Side-chain edits in a minibinder for human nucleoside diphosphate kinase B

Human nucleoside diphosphate kinase B is an enzyme that transfers phosphate from nucleoside triphosphates to nucleoside diphosphates. The site considered here was formed by helices and loops, and combined a hydrophobic patch with many charged side chains, most of them basic.

Target sequence: MANLERTFIAIKPDGVQRGLVGEIIKRFEQKGFRLVAMKFLRASEEHLKQHYIDLKDRPFFPGLVKYMNSGPVVAMVWEGLNVVKTGRVMLGETNPADSKPGTIRGDFCIQVGRNIIHGSDSVKSAEKEISLWFKPEELVDYKSCAHDWVYE

Starting binder sequence: LPEYLSKKALNALFKRAIDLFEKFMKLPHTDEDDYAVSDYSADIVEEAMVIRDNPEDFSLQDLEDLYNEAMGAMEEVEAIIARLEAELAAANQ

The binder had 93 residues and met the target with three helices. Its second helix lay across the target's Leu55, Phe60 and Leu64, its first approached target Arg58 and Pro59, and its third faced target Lys85, Arg88 and Asn95. All structures and binding effects described here were computed, and none was measured. Each candidate was made by editing the running best, initially the starting binder, and was compared with it.

The first candidate, E32R/Y40L, left predicted affinity about the same and was not kept. In the second helix, Arg32 replaced a glutamate that had only grazed the target, bringing a positive charge near target Arg114. Leu40 still touched target Val112, but lacked the tyrosine's packing against Thr94 and its hydrogen bond to Asn95. Neither apparent drawback showed in the overall result.

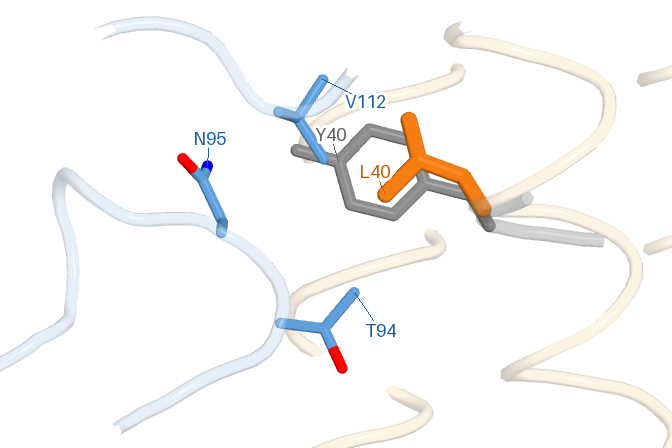
Y40L is shown with the old side chain in gray, the new one in orange, and target Thr94, Asn95 and Val112 in blue. In every panel, a dashed line is a polar contact in that particular model; the text counts only contacts that most of the models share.

With S38L/E46T/N54Y, the binder was far less likely to bind, by the model, and the edits were dropped. All three lay in the second helix, where Ser38 had nestled against target Phe60, Gly63 and Leu64, Glu46 had rested on Leu55, and Asn54 had brushed Lys124. The edited binder could not be placed reliably, so its contacts were unknown. Crowding by leucine in the serine's small space was a plausible cause, although that edit was not tested alone.

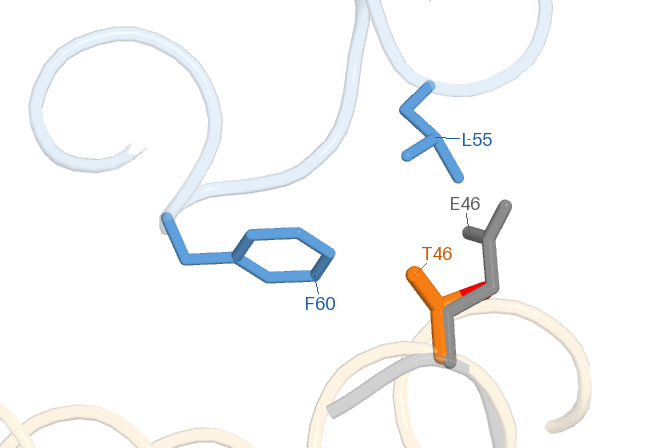
E46T is shown near target Leu55 and Phe60, with the old binder laid onto the new pose.

For I18D/E76Q, predicted affinity was much higher, and this candidate became the running best. Ile18 in the first helix had lain against target Pro59 and Phe60. Asp18 kept the proline contact and formed a salt bridge with target Arg58. In the third helix, Gln76 gave up the glutamate's hydrogen bond to target Asn95 and made only faint contacts. Charge pairing at the edge of the hydrophobic patch seemed the likelier source of the gain, but the two edits were not separated.

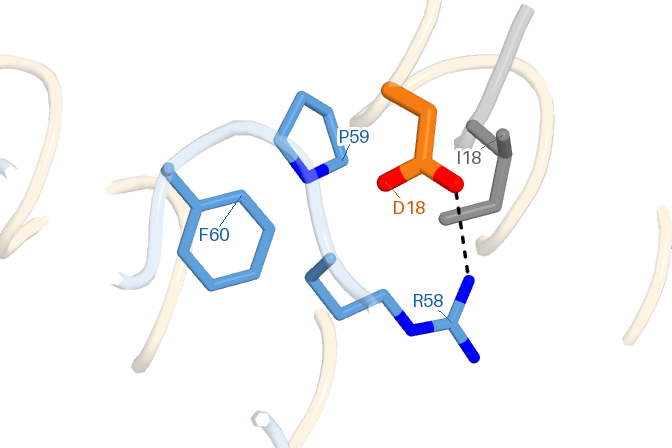
I18D is shown with target Arg58, Pro59 and Phe60.

The single edit F14M was predicted to be advantageous and was carried forward. Both the old ring and the new methionine in the first helix leaned on target Arg58. Elsewhere, binder Val45 gained contact with that arginine, and binder Asn54 formed a hydrogen bond to target Lys124. A flexible, uncharged side chain may have accommodated the arginine better than a rigid ring did.

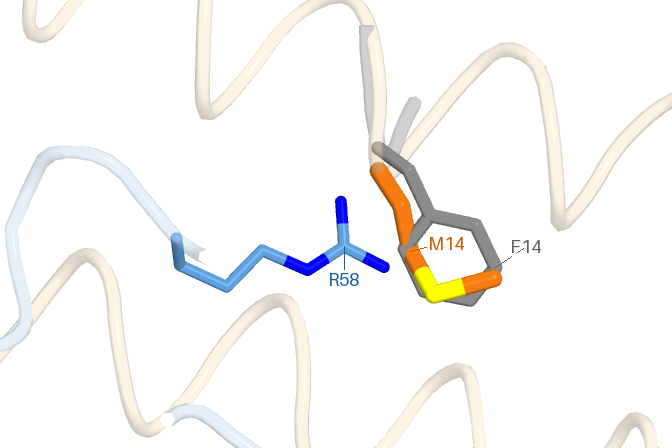
F14M is shown beside target Arg58.

E46N/E75Y made no appreciable difference to predicted affinity and was set aside. Binder Asn46 touched target Leu55, as the glutamate had. In the third helix, Tyr75 exchanged a hydrogen bond to target Asn95 for packing against it, and removed a negative charge near target Asp98. The lost bond and the relieved repulsion may have offset each other.

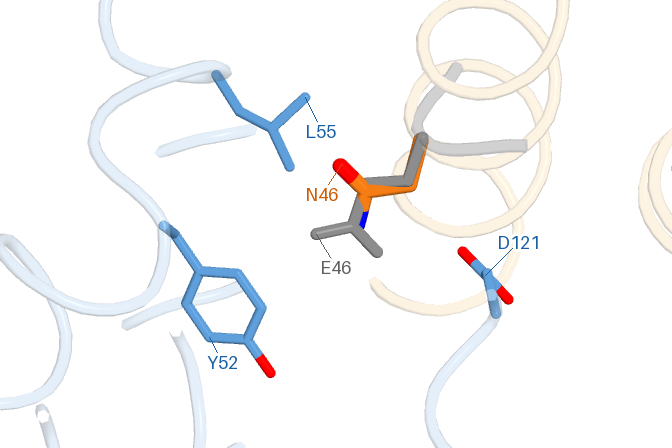
E46N is shown with target Tyr52, Leu55 and Asp121.

S41I was expected to hurt binding, so serine stayed. Either side chain at this second-helix position contacted target Phe60. With isoleucine, however, binder Ser38 no longer packed against target Leu64, Met14 traded its packing on target Arg58 for a backbone hydrogen bond, and Asn54 lost its bond to target Lys124. Although isoleucine suits an aromatic neighbour chemically, its branched bulk probably shifted the way the binder sat.

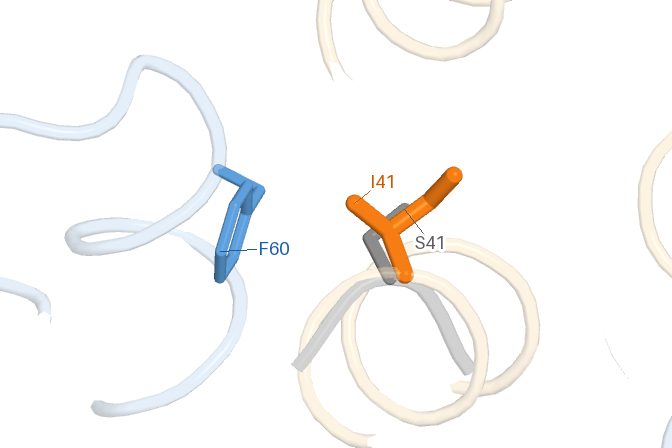
S41I is shown against target Phe60.

The candidate F21Y/E47K/N54E was more likely to bind, by the model, and became the running best. Tyr21 preserved the first helix's aromatic contact with target Pro59 and Phe60. In the second helix, Glu47 had been close to the like charge of target Asp121, whereas Lys47 formed a salt bridge with it. Glu54 hydrogen-bonded to target Ser122 and lay against Lys124, the asparagine's former partner. Turning repulsion into attraction was an appealing explanation, though the gain belonged to the three edits together.

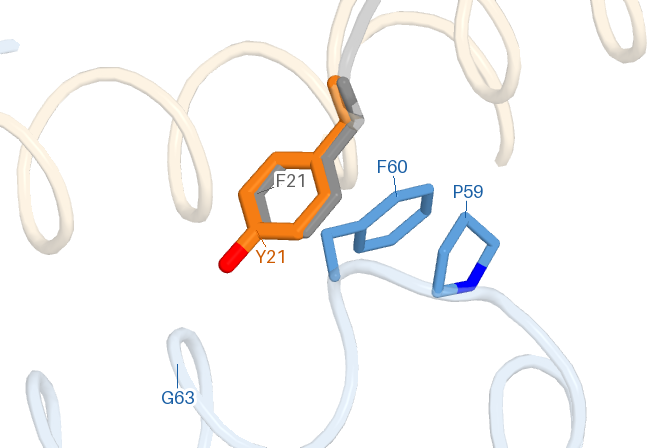
F21Y is shown with target Pro59, Phe60 and Gly63.

A79I was predicted to be tolerated, without benefit, and was not adopted. The alanine in the third helix had scarcely reached target Val112, and isoleucine closed the gap. Meanwhile, binder Tyr40 lost its contact with target Thr94 and its hydrogen bond to the Gly113 backbone, so the added hydrophobic contact may simply have replaced others.

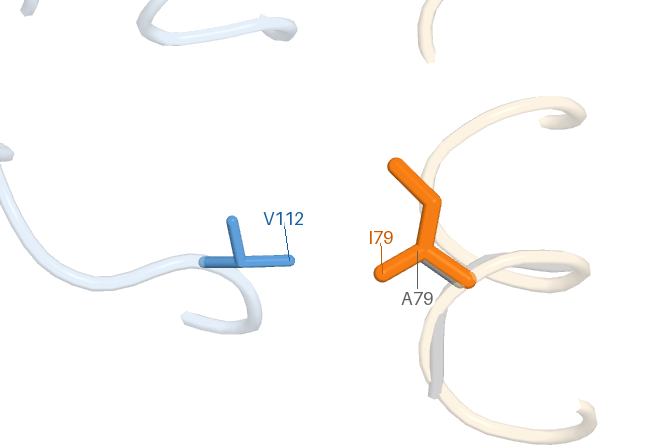
A79I is shown next to target Val112.

Predicted affinity stayed about level with Y35F/I80L, and the running best was unchanged. Phe35 in the second helix kept the tyrosine's contacts with target Lys66, Tyr67 and Ser70, though not with Arg114. Leu80 in the third helix did not maintain the isoleucine's contact with target Val112. Neither the hydroxyl at position 35 nor the packing at position 80 appeared essential.

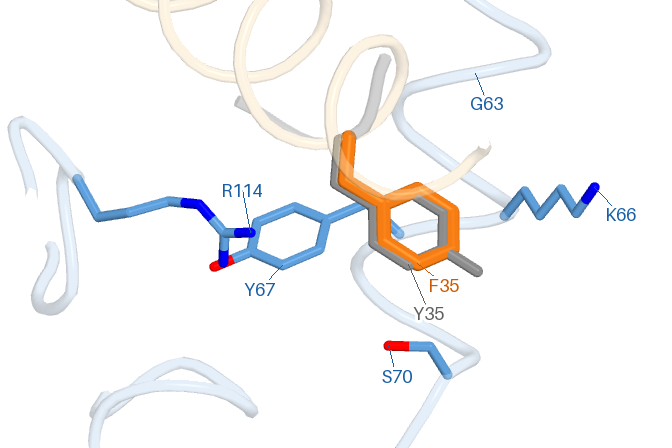
Y35F is shown among target Gly63, Lys66, Tyr67, Ser70 and Arg114.

D31Q was expected neither to help nor to hurt, and was not retained. Asp31, near the beginning of the second helix, had formed a salt bridge with target Lys66. Glutamine hydrogen-bonded to the same lysine and lay along it. A neutral polar partner apparently served as well as a charged one, as can happen where water screens an ion pair.

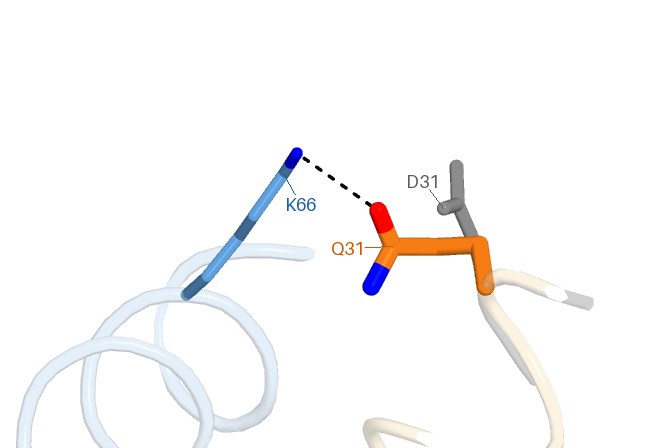
D31Q is shown facing target Lys66.

M14K/F58Y/D62E was predicted to be damaging and was discarded. Lys14 still lay against target Arg58, but now set one positive charge beside another. Tyr58, in a binder loop, added hydrogen bonds to target Ser122 and the backbone of Val123. In the third helix, the longer Glu62 lost the aspartate's salt bridge with target Lys85. The new repulsion, the lost ion pair or both could have accounted for the decline.

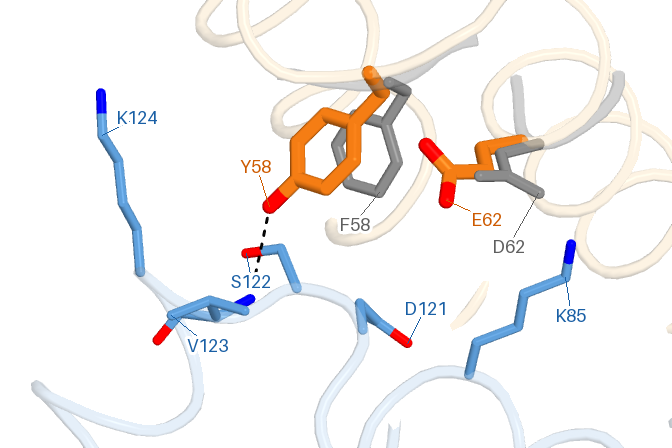
F58Y and D62E are shown with target Lys85 and the stretch from Asp121 to Lys124.

With D31Q/E32L/Y40L, the binder was about as likely to bind as before, by the model, and the running best stood. Gln31 again hydrogen-bonded to target Lys66, while Leu32 gave up a salt bridge with target Arg114. Tyr40 had lain against target Thr94, Gly113, Arg114 and Asn115, with a hydrogen bond to the Gly113 backbone, but leucine only skimmed that surface. The contacts did not explain why these losses cost so little.

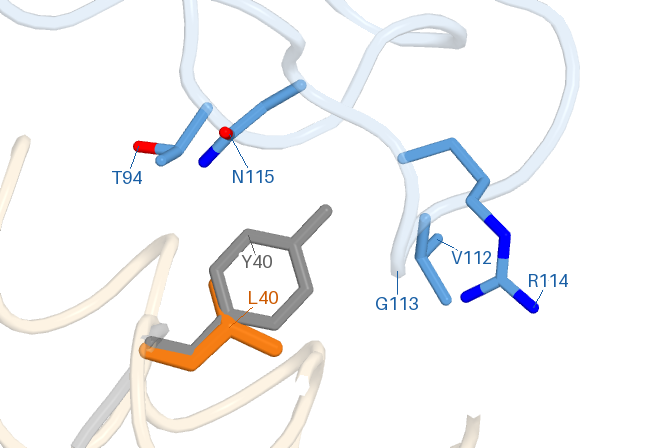
Y40L is shown with target Thr94 and the loop from Val112 to Asn115.

Y40L alone was predicted to be tolerated but brought no gain, and tyrosine was kept. Leucine replaced the ring's broad contacts with packing against target Val112, while binder Asp39 gained a hydrogen bond to target Asn115. Together with the earlier candidates containing this edit, the result suggested that the tyrosine mattered less than its extensive contacts implied.

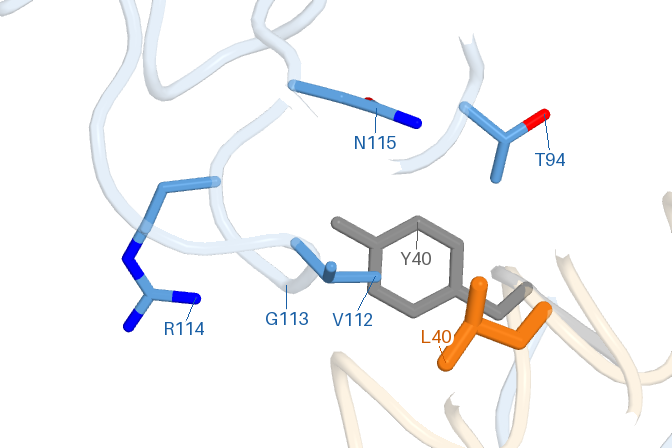
The single edit Y40L is shown near target Thr94, Val112, Gly113, Arg114 and Asn115.

G72S left predicted affinity essentially where it was and was not carried forward. Glycine in the third helix had made only glancing contact with target Thr94, whereas serine formed a hydrogen bond to target Asp98. Such a bond may gain little over bonds to water, and the salt bridge from binder Glu32 to target Arg114 was also lost.

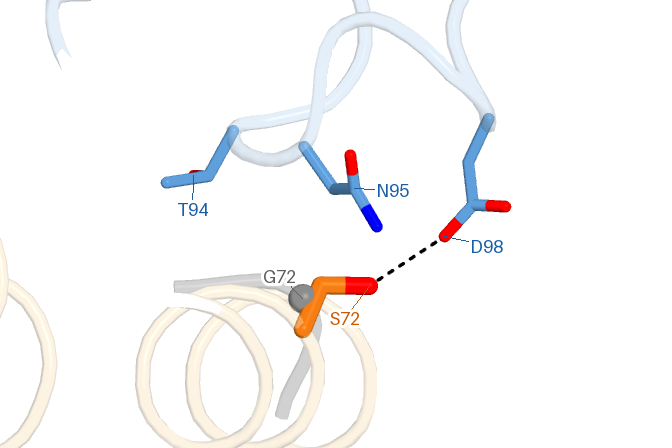
G72S is shown with target Thr94, Asn95 and Asp98.

On its own, F58Y was predicted to be neutral, so phenylalanine remained. The loop residue still rested on target Ser122 and added a hydrogen bond to the Val123 backbone, again at no evident profit. This pointed to M14K, D62E or both as the likely source of the damage when the three edits were combined.

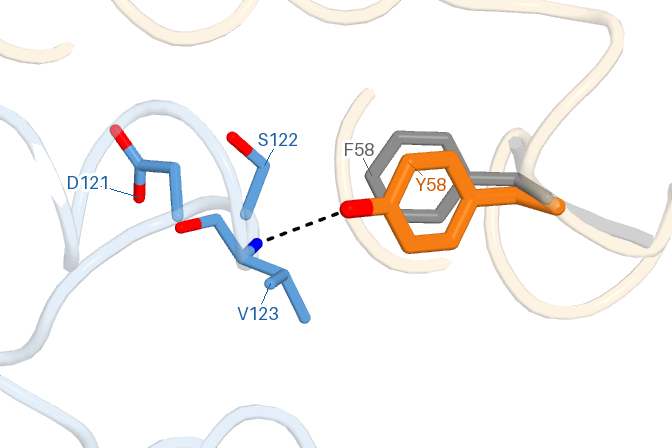
F58Y is shown beside target Asp121, Ser122 and Val123.

For E32W/L66W, predicted affinity was lower, and neither edit was kept. Trp32 lay against target Arg114 in place of the salt bridge. In the third helix, Trp66 extended the leucine's contact with target Arg88 to Asp121 and Ser122. Elsewhere, binder Asp39 lost its packing against target Lys12, and Tyr40 shifted from target Gly113 to Val112. Since other candidates had lost the Glu32 bridge without penalty, the bulk of one or both rings was the more probable cause.

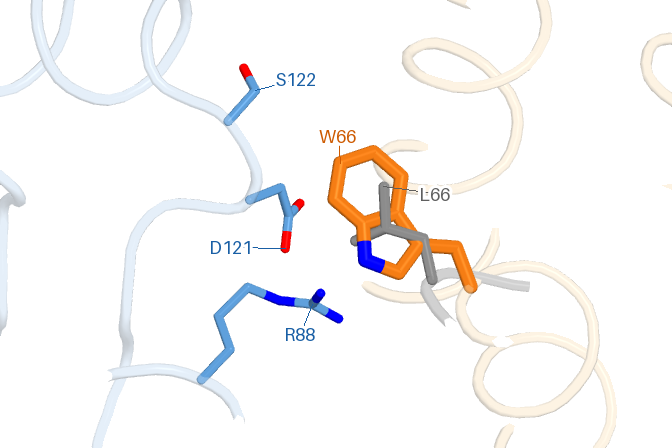
L66W is shown with target Arg88, Asp121 and Ser122.

E54Y/E69W was expected to hurt slightly and was not adopted. Tyr54 stayed against target Lys124 but lost the hydrogen bond to Ser122. In the third helix, Trp69 exchanged a salt bridge with target Arg88 for packing against Arg88, Val89 and Glu93, with hydrogen bonds to Glu93 and Thr94. The added aromatic surface seemingly fell short of replacing two acids near basic target residues, although the share of each edit was unknown.

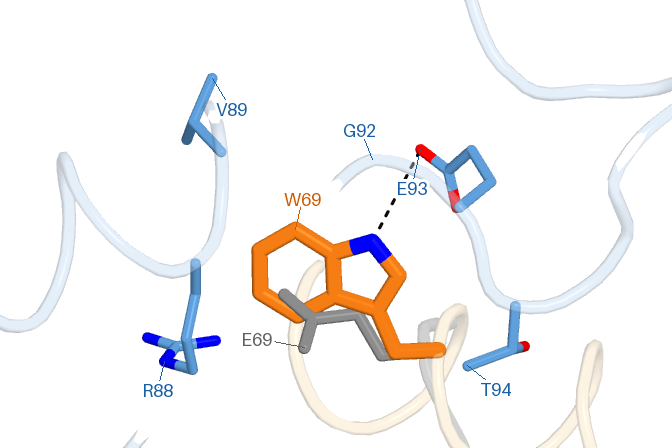
E69W is shown among target Arg88, Val89, Gly92, Glu93 and Thr94.

The best design of the series therefore carried F14M/I18D/F21Y/E47K/N54E/E76Q. Its predicted affinity was much higher than that of the starting binder, and its interface was modelled with confidence.

Final binder sequence: LPEYLSKKALNALMKRADDLYEKFMKLPHTDEDDYAVSDYSADIVEKAMVIRDEPEDFSLQDLEDLYNEAMGAMEQVEAIIARLEAELAAANQ

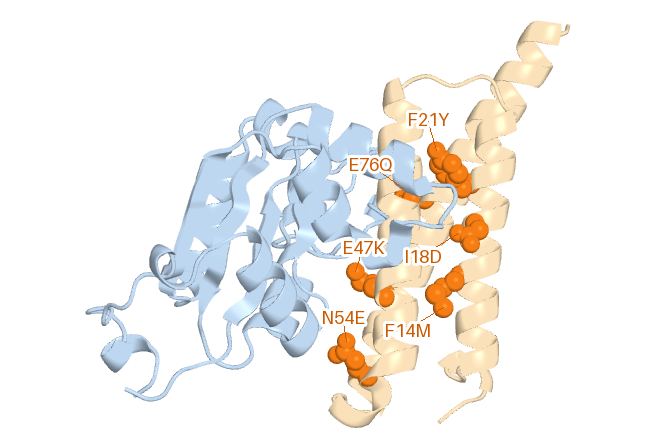
The whole final complex is shown with the target in pale blue, the binder in pale orange, and side chains that differ from the start as orange spheres.

Overall, the predictions favored a close fit of the binder's second helix over the target's Leu55, Phe60 and Leu64, using compact Ser38, Ser41, Ala42 and Val45. Aromatic rings at binder positions 21 and 35 flanked this patch, and flexible, uncharged Met14 suited target Arg58. Around them, the favored design matched the target's charges, with binder Asp18 against Arg58, Asp39 against Lys12, Lys47 against Asp121, Glu54 near Lys124, Asp62 against Lys85 and Glu69 against Arg88. Support for these pairs came from combined edits or from the modelled structure alone. Binder positions 31, 32, 40, 58, 72 and 79 were more permissive, and extra contacts there brought no predicted gain.

The predictions argued against branched bulk at binder position 41. Less certainly, because the edits came in groups, they also disfavored a large side chain at 38, a positive charge at 14, a longer acid at 62, and large aromatic residues at 32, 54, 66 or 69. They favored keeping the centre of the interface compact and pairing charges around its rim.